# Side-chain changes in a minibinder against L-rhamnose mutarotase

A tryptophan, with its broad indole ring, was the most distinctive residue of the site studied on L-rhamnose mutarotase from Alphaproteobacteria. It lay on a largely helical surface, among leucines, a phenylalanine and several charged side chains.

Target sequence: MSQRVCLALDLVDDQELISAYEKWHRVGNVPVEIVKSIADFGVENMEIFRAGNRMFMIMDVADNFSENVKAEADSKNPHVQKWGELMKKFQQPIPAAGPDGTWFPMENIYRLTDHIAYYKDKS

Starting minibinder, 63 residues: RTQLEEWVALYAEVYRKLRANRPGSPTYDRAAAILEAFTEEMIRDSGDAGRVRELIARARREQ

Predicted complex (target, then binder):
Amino acid sequence: MSQRVCLALDLVDDQELISAYEKWHRVGNVPVEIVKSIADFGVENMEIFRAGNRMFMIMDVADNFSENVKAEADSKNPHVQKWGELMKKFQQPIPAAGPDGTWFPMENIYRLTDHIAYYKDKS
Amino acid sequence: RTQLEEWVALYAEVYRKLRANRPGSPTYDRAAAILEAFTEEMIRDSGDAGRVRELIARARREQ
């Protein structure tokens, strides 16, 4: 059973740099080593959405996914380090993350199926 | 287009941003840092610094 991980990050609010950032994420423009660093460490899918300069990432991770294992592998992967440095030049933290923040975890505050289950238990 | 050709086109887009801003301004400095990092990544990924520098030089002349 997979789990969802949701994160937020902003882009620098410059339309031309936002456009370049999106083009970097087109199929064929992301180095294969980056794709492998994600896919080989228990991330089953990852999507990034944008509205203005605000971004939302959703990941579907396997039950055996370990943030610590992936972080350790990333710390030793020069492709990931260099790509991350490039990506950071387009990005800025959301206010909640502080000035040095990156992709910041989002909290779930509502799940419809929990509410449906609650009312079914009352019938 | 190949990946390198797409990256050089992205380089050119950011280079126009650089050219449109005052040296020393925050936007200029950010564009310059991006262009440096683009160059490093293109060299790393292609394994051919001479080729990348040649393509970049051409892209800069065409702007």
């Amino acid at each position: 059973m997979s789990q969802r991980v949701c994160l937020a990050l902003d882009l620098v609010d410059d339309q031309e740099l936002i456009s370049a950032y999106e083009k970097w994420h087109r199929v064929g423009n992301v180095p294969v080593e980056i794709v492998k660093s994600i896919a080989d460490f228990g991330v089953e899918n990852m999507e990034i959405f944008r509205a203005g300069n605000r971004m939302f990432m959703i990941m579907d991770v396997a039950d055996n996914f370990s943030e610590n294992v992936k972080a350790e592998a990333d710390s030793k992967n020069p492709h990931v380090q260099k790509w991350g440095e490039l990506m950071k030049k387009f990005q800025q933290p959301i206010p909640a993350a502080g000035p040095d923040g990156t992709w910041f975890p989002m909290e779930n505050i509502y799940r419809l199926t929990d509410h449906i289950a609650y009312y079914k238990d009352k019938s | 287009r190949t990946q390198l050709e797409e990256w050089v086109a992205l380089y050119a887009e950011v280079y126009r941003k650089l050219r449109a801003n005052r040296p020393g301004s925050p936007t200029y400095d950010r564009a310059a840092a991006i262009l440096e990092a683009f160059t490093e990544e293109m060299i790393r990924d292609s394994g051919d610094a001479g080729r990348v520098r040649e393509l970049i030089a051409r892209a800069r002349r065409e702007q």

All structures and effects on binding described here were computed by a prediction model, not measured in a laboratory.

In the starting complex, binder helix 1 ran past that tryptophan, target Trp24, and the loop following it. Binder helix 2 lay mainly against the target stretch from His79 to Phe90. Each variant made a single change to the running best, initially the starting design, and was compared with it.

## 1. W7Y

The helix 1 change W7Y ranked lower than the starting design. Binder Trp7 had rested against target Trp24, Asn29 and Pro31 and formed a hydrogen bond to the Asn29 backbone. With tyrosine, the binder could not be placed reliably. The smaller ring probably could not both cover this surface and position a hydrogen-bond donor as the indole did, and Trp7 was retained.

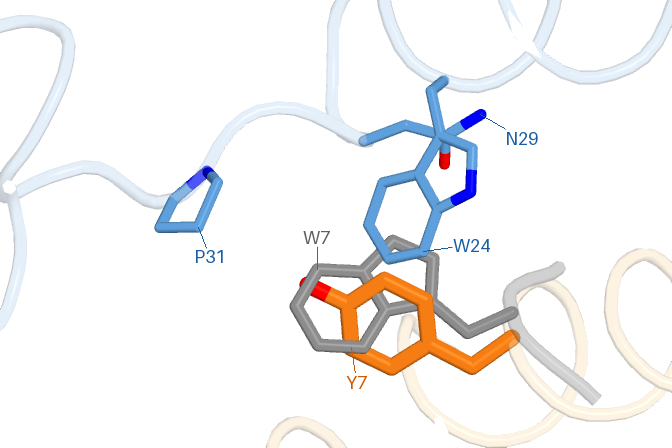
W7Y near target Trp24, Asn29 and Pro31, with the old side chain gray, the new one orange and target residues blue. Dashes in these pictures mark polar contacts in a single prediction; only those that persist from model to model count as bonds in the text.

## 2. K17R

K17R, further along helix 1, gave a poorer predicted binder and was dropped. Binder Lys17 had formed salt bridges with target Asp14 and Glu16, whereas the arginine variant had no dependable modelled position. Since the charge was preserved, the length or shape of the guanidinium side chain may have suited this acidic patch less well.

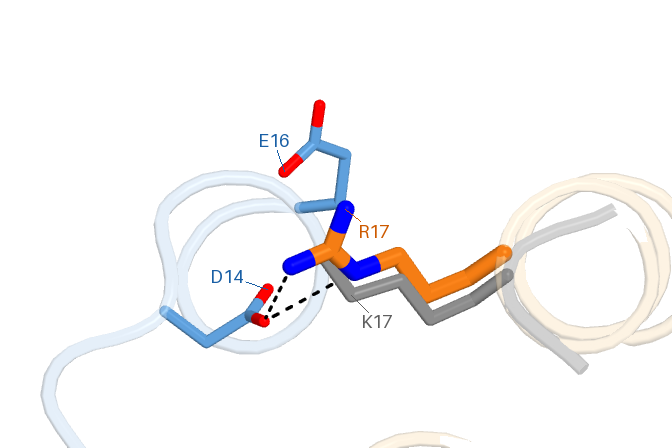
K17R beside target Asp14 and Glu16.

## 3. I34L

The I34L variant, altered in helix 2, scored about level with the starting design and was not adopted. Binder Ile34 had touched target Leu17, Lys89 and Phe90, and leucine kept only the latter two. The binder also shifted: its Trp7 lost target Pro31 and the Asn29 backbone bond, while its Gln3 traded a hydrogen bond to target Gly28 for bonds to Lys23 and Asn29. A similar aliphatic group thus seemed tolerable, with gains perhaps offsetting losses.

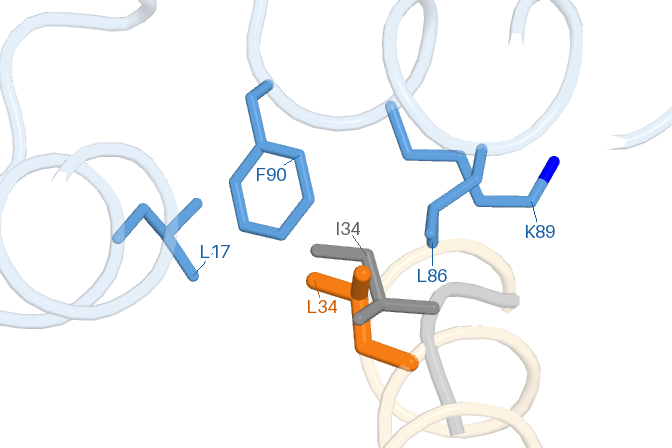
I34L among target Leu17, Leu86, Lys89 and Phe90.

## 4. E41V

With E41V in helix 2, the design ranked far higher and became the running best. Binder Glu41 had only grazed target Pro31, Lys82 and Trp83. Valine settled against target Lys82, Trp83 and Leu86, and an unfavorable approach between binder Asp45 and target Glu33 disappeared. The likely benefit was that a compact nonpolar group replaced a carboxylate, which is costly to withdraw from water, beside a largely hydrophobic patch.

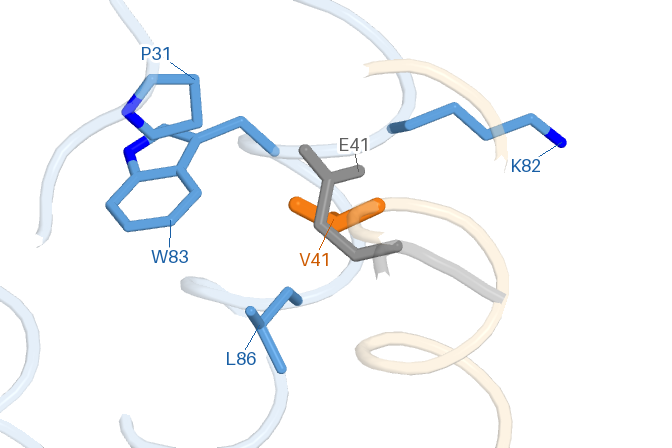
E41V with target Pro31, Lys82, Trp83 and Leu86.

## 5. L10E

L10E in helix 1 scored far below the running best and was discarded. Binder Leu10 had lain against target Lys23 and Trp24, and the glutamate variant yielded no trustworthy arrangement of the complex. Although a lysine might seem to invite an acid, this position probably faced its hydrocarbon stem and the neighboring indole, a poor setting for a charge.

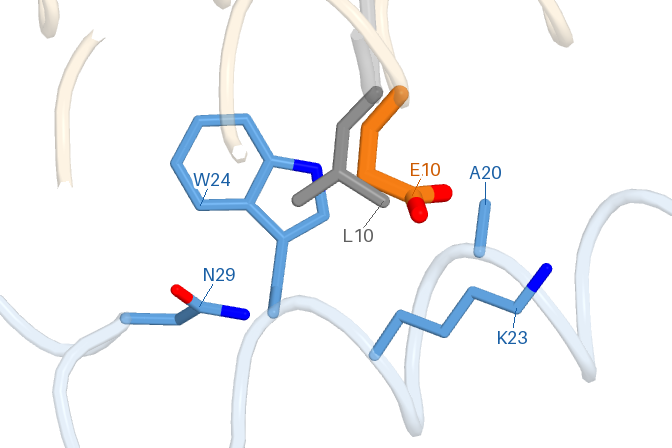
L10E near target Ala20, Lys23, Trp24 and Asn29.

## 6. A37F

Introducing A37F into helix 2 produced a much poorer predicted binder, so alanine stayed. Binder Ala37 had sat directly against target Leu86, and with phenylalanine the prediction failed to settle on a binding mode. A methyl group presumably filled the available space, leaving no room for an aromatic ring.

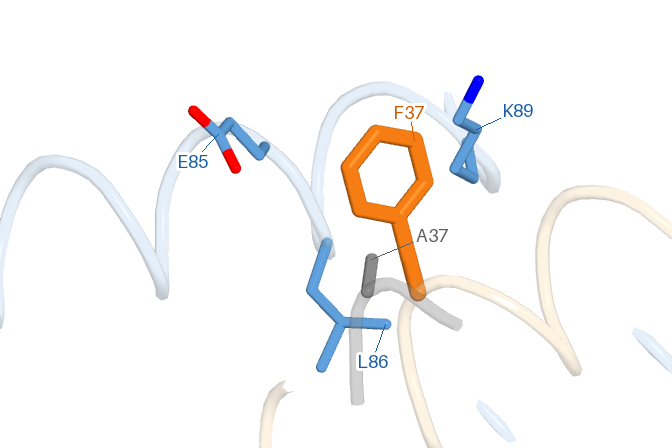
A37F opposite target Glu85, Leu86 and Lys89.

## 7. L10V

The helix 1 variant L10V ranked lower and was not kept. Valine preserved leucine's contacts with target Lys23 and Trp24 and added Ala20. Elsewhere, binder Trp7 and Val41 gained contact with target Trp24, but binder Lys17 lost target Leu17 and binder Glu40 approached the similarly charged target Glu85. These mixed effects did not clearly explain the result, although valine may have been too small to fill the space well.

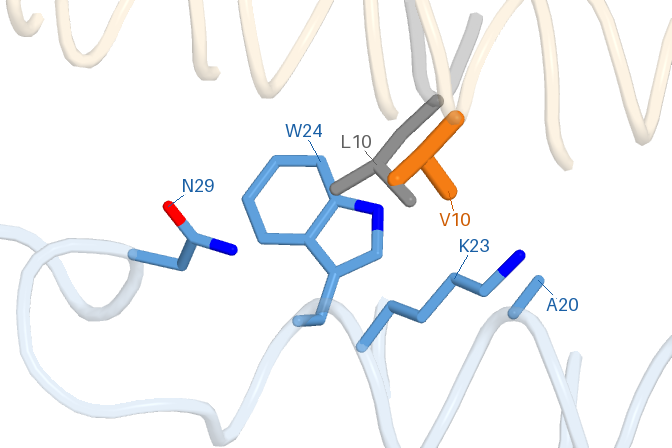
L10V beside target Ala20, Lys23, Trp24 and Asn29.

## 8. F38Q

F38Q in helix 2 scored above the running best and was carried forward with E41V. Binder Phe38 had contacted target Trp24 and Leu86, while glutamine touched only Trp24. Binder Trp7 and Val41, however, both came into contact with that tryptophan. A slimmer, more flexible side chain may have let its neighbors close around the indole, though the same new contacts had not been enough in L10V.

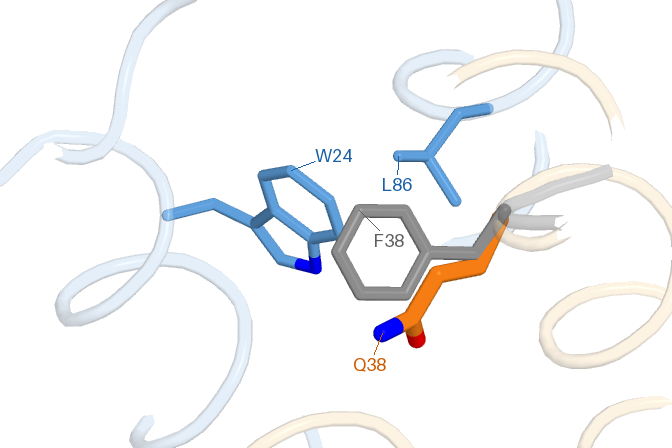
F38Q next to target Trp24 and Leu86.

## 9. V41I

A poorer predicted binder resulted from V41I in helix 2, and valine was retained. Isoleucine still met target Lys82, Trp83 and Leu86 but lost valine's contact with Trp24. Binder Glu40 and Asp45 also came near target Glu85 and Glu33, respectively. The extra carbon may have nudged the helix into a less snug fit that brought like charges together.

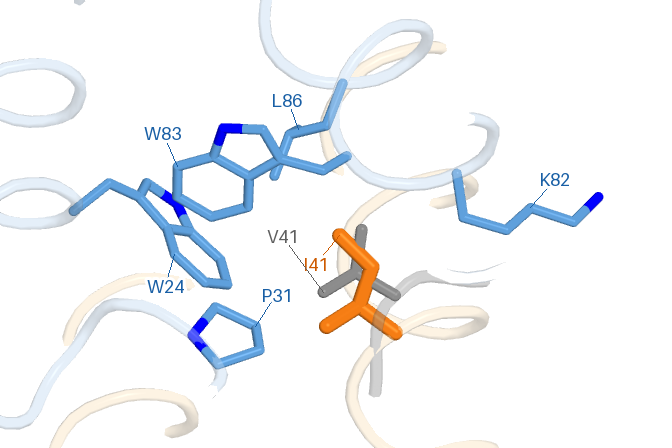
V41I among target Trp24, Pro31, Lys82, Trp83 and Leu86.

## 10. Q38I

The Q38I variant, in helix 2, ranked far lower and was set aside. Isoleucine touched target Trp24, as glutamine had, but the binder moved. Its Trp7 lost target Pro31 and the Asn29 backbone bond, and its Gln3 lost the Gly28 backbone bond. New polar links to target Lys23 and Asn29 evidently did not compensate. Branching next to the backbone, absent from both phenylalanine and glutamine, may have crowded the target tryptophan.

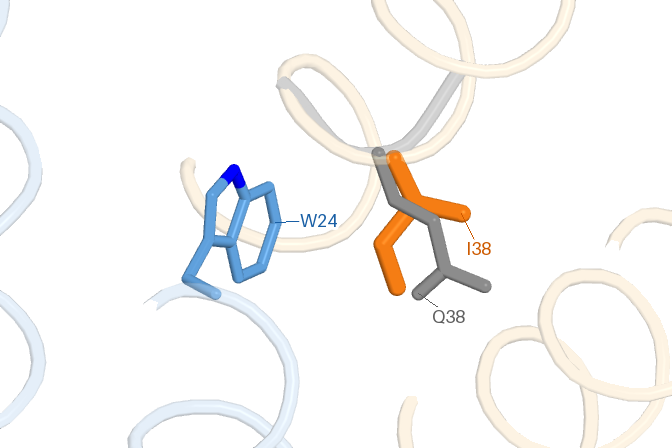
Q38I at target Trp24, with the old binder superimposed on the new pose.

## 11. I34G

I34G in helix 2 fell far below the running best and was not carried forward. Glycine removed the side chain that had spanned target Leu17, Lys89 and Phe90, and the binder's placement became uncertain. Leaving this nonpolar patch uncovered probably mattered, and glycine's flexibility may also have weakened the helix.

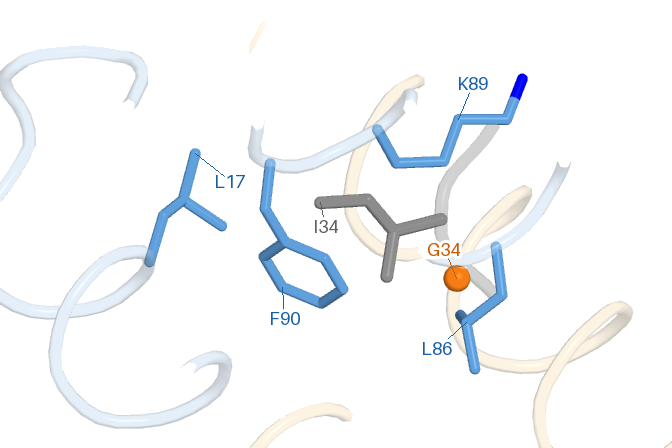
I34G facing target Leu17, Leu86, Lys89 and Phe90.

## 12. R30E

Reversing a helix 2 charge with R30E gave a far poorer predicted binder, and arginine remained. Binder Arg30 had lain along target Val12 and Leu17 and donated a hydrogen bond to the Lys89 backbone. Glutamate merely brushed Lys89. This variant alone could not separate the loss of those contacts from the cost of adding an acid at the end of the site that held target Asp14 and Glu16.

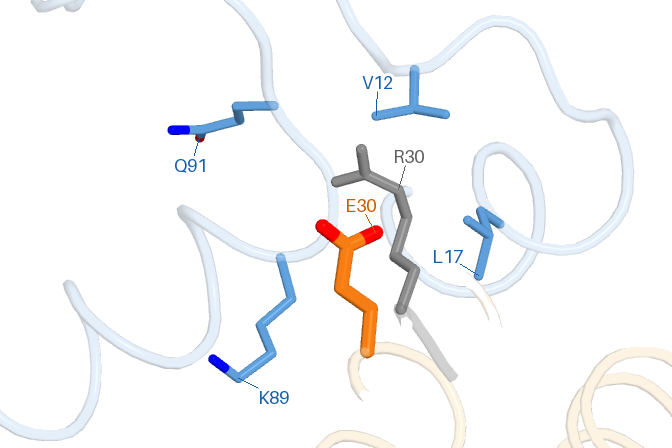
R30E near target Val12, Leu17, Lys89 and Gln91.

## 13. L10I

L10I in helix 1 ranked higher and joined E41V and F38Q in the running best. Isoleucine kept leucine's contacts with target Lys23 and Trp24 and reached Ala20, while binder Gln38 gained a hydrogen bond to target Trp24. Reaching Ala20 could not be the whole explanation, because valine had done so too. Isoleucine probably fitted better by combining valine's branching with leucine's volume.

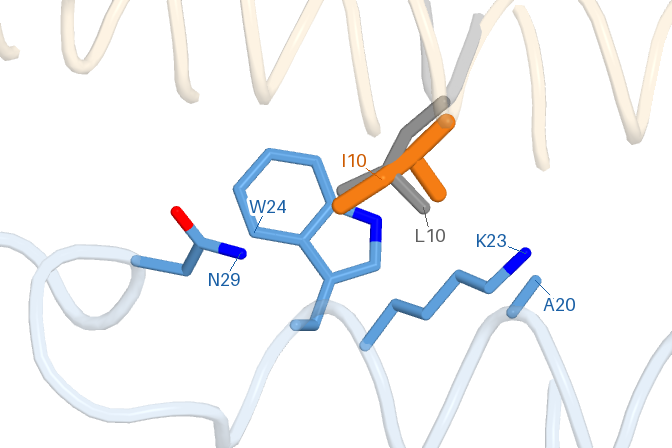
L10I with target Ala20, Lys23, Trp24 and Asn29.

## 14. I34R

The helix 2 change I34R scored far below the running best and was rejected. Binder Ile34 had fitted against target Leu17, Lys89 and Phe90, but no reliable complex emerged with arginine. A long cationic side chain was probably ill suited to a nonpolar patch bordered by a lysine. Together with the leucine and glycine variants, this suggested a need for a medium-sized hydrophobic residue.

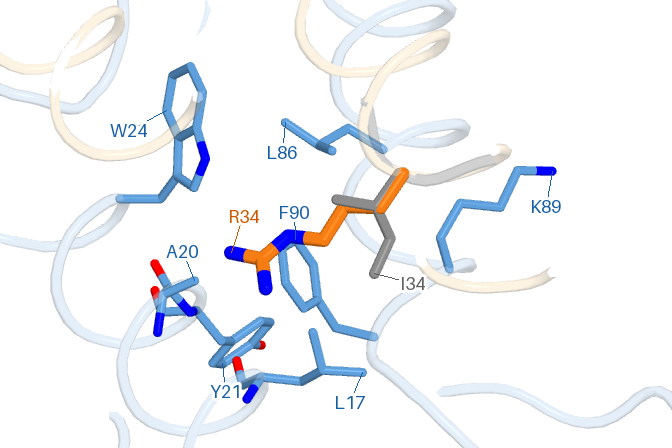
I34R superimposed on the earlier design's pose, among target Leu17, Ala20, Tyr21, Trp24, Leu86, Lys89 and Phe90.

## 15. A33E

A33E in helix 2 left the ranking essentially unchanged, and alanine was kept. Glutamate maintained alanine's contact with target Lys89 and added a salt bridge to it, while binder Arg30 drew away from target Val12 and Leu17. Salt bridges exposed to water often yield little net benefit, which may have been the case here.

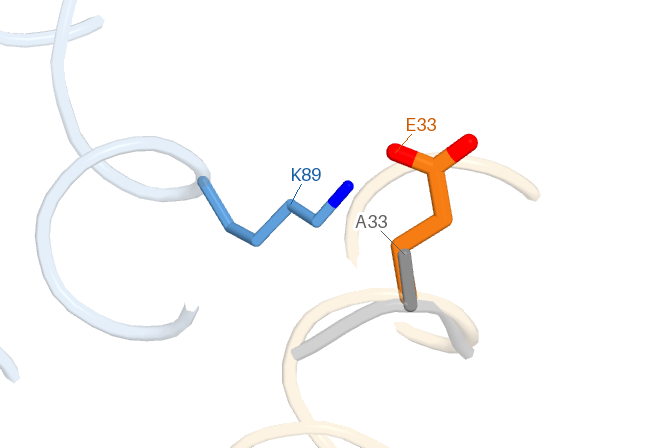
A33E beside target Lys89.

## 16. R44A

The R44A variant, late in helix 2, ranked on a par with the running best and did not replace it. Binder Arg44 had stretched across target Pro78, His79 and Lys82, whereas alanine scarcely reached that surface. Target Trp24 also lost its hydrogen bond with binder Gln38 and its contact with binder Val41, while binder Glu6 met target Asn29. The arginine appeared dispensable, and the Gln38 hydrogen bond did not seem essential either.

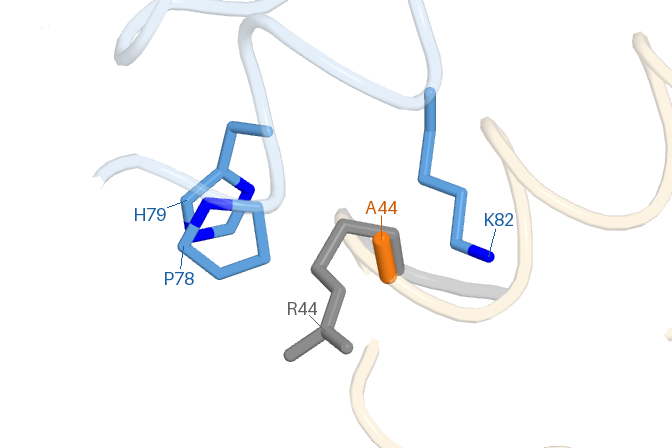
R44A opposite target Pro78, His79 and Lys82.

## 17. D45F

D45F, also late in helix 2, made neither a better nor a poorer predicted binder and was not taken up. Binder Asp45 had made only glancing contact with target Pro31, Val32 and His79. Phenylalanine lay against the target's Pro31, Glu33, Ile34 and His79. Meanwhile, binder Glu40 neared target Glu85, and binder Arg30 and Arg44 lost target Leu17 and Pro78, respectively. The added coverage at the rim may have been offset by these small disturbances.

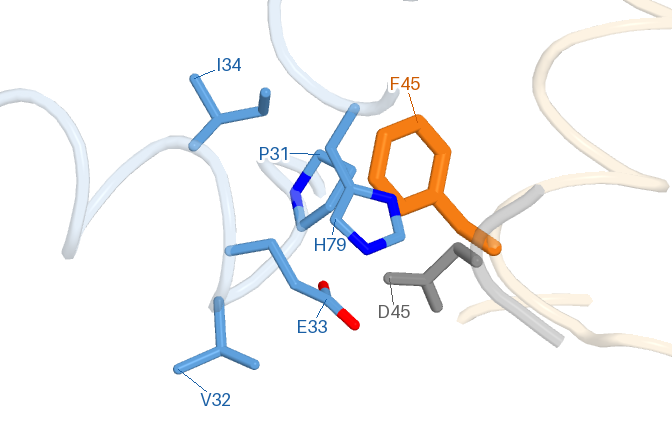
D45F near target Pro31, Val32, Glu33, Ile34 and His79.

## 18. R30T

With R30T in helix 2, the design scored about the same, and the running best stood. Threonine gave up arginine's contacts with target Val12 and Leu17 and its bond to the Lys89 backbone, only skimming Leu17 and Lys89. Binder Lys17 gained contact with target Asp14 and Leu17. Because arginine's contacts could be lost without evident cost, the large drop with R30E more plausibly reflected the negative charge.

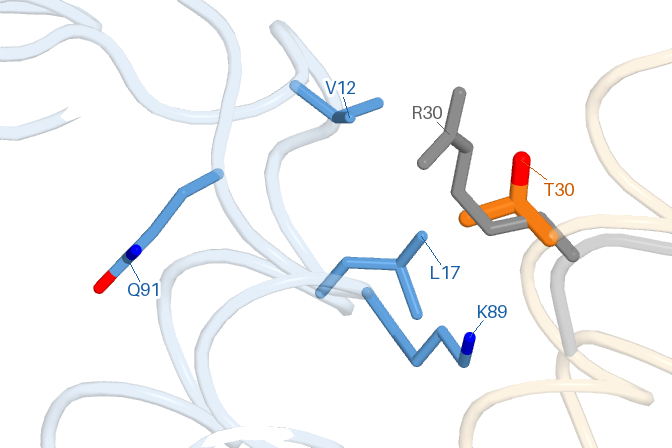
R30T beside target Val12, Leu17, Lys89 and Gln91.

## The final design and the target's preferences

The best design overall was variant 13, which combined L10I, F38Q and E41V. It ranked far higher than the starting design, and its interface was predicted with confidence.

Final sequence: RTQLEEWVAIYAEVYRKLRANRPGSPTYDRAAAILEAQTEVMIRDSGDAGRVRELIARARREQ

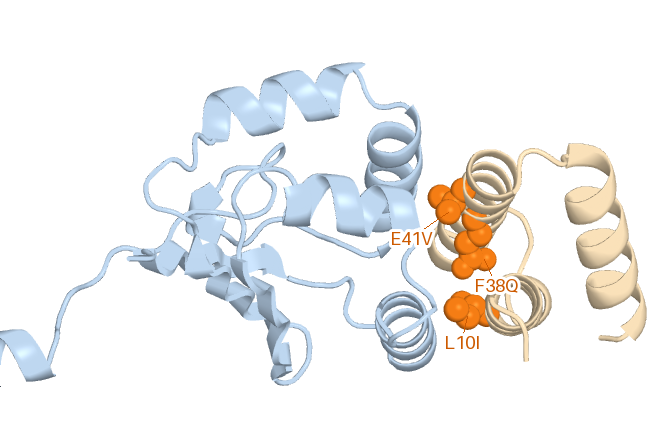
The whole final complex, with the target pale blue, the binder pale orange and the side chains changed by L10I, F38Q and E41V shown as orange spheres.

The predictions favored a binder that surrounded target Trp24 with closely fitting side chains. On binder helix 1, these were tryptophan at position 7, which also bonded to the target's loop backbone, and isoleucine at position 10. On helix 2, they were flexible glutamine at position 38 and compact valine at position 41, the source of the largest gain. The predictions also favored isoleucine or leucine at binder position 34 against target Phe90, a small residue at 37 against target Leu86, and lysine at 17 for target Asp14 and Glu16.

Binder positions 30, 33, 44 and 45 each tolerated a change, but neither an added salt bridge nor a larger ring at the rim raised the ranking. The predictions disfavored acids at binder positions 10, 30 and 41, glycine or arginine at 34, an aromatic ring at 37 and isoleucine at 38. Even the conservative changes W7Y, K17R, L10V and V41I ranked lower, suggesting that this target called for the appropriate size and shape of side chain as well as the appropriate chemical class.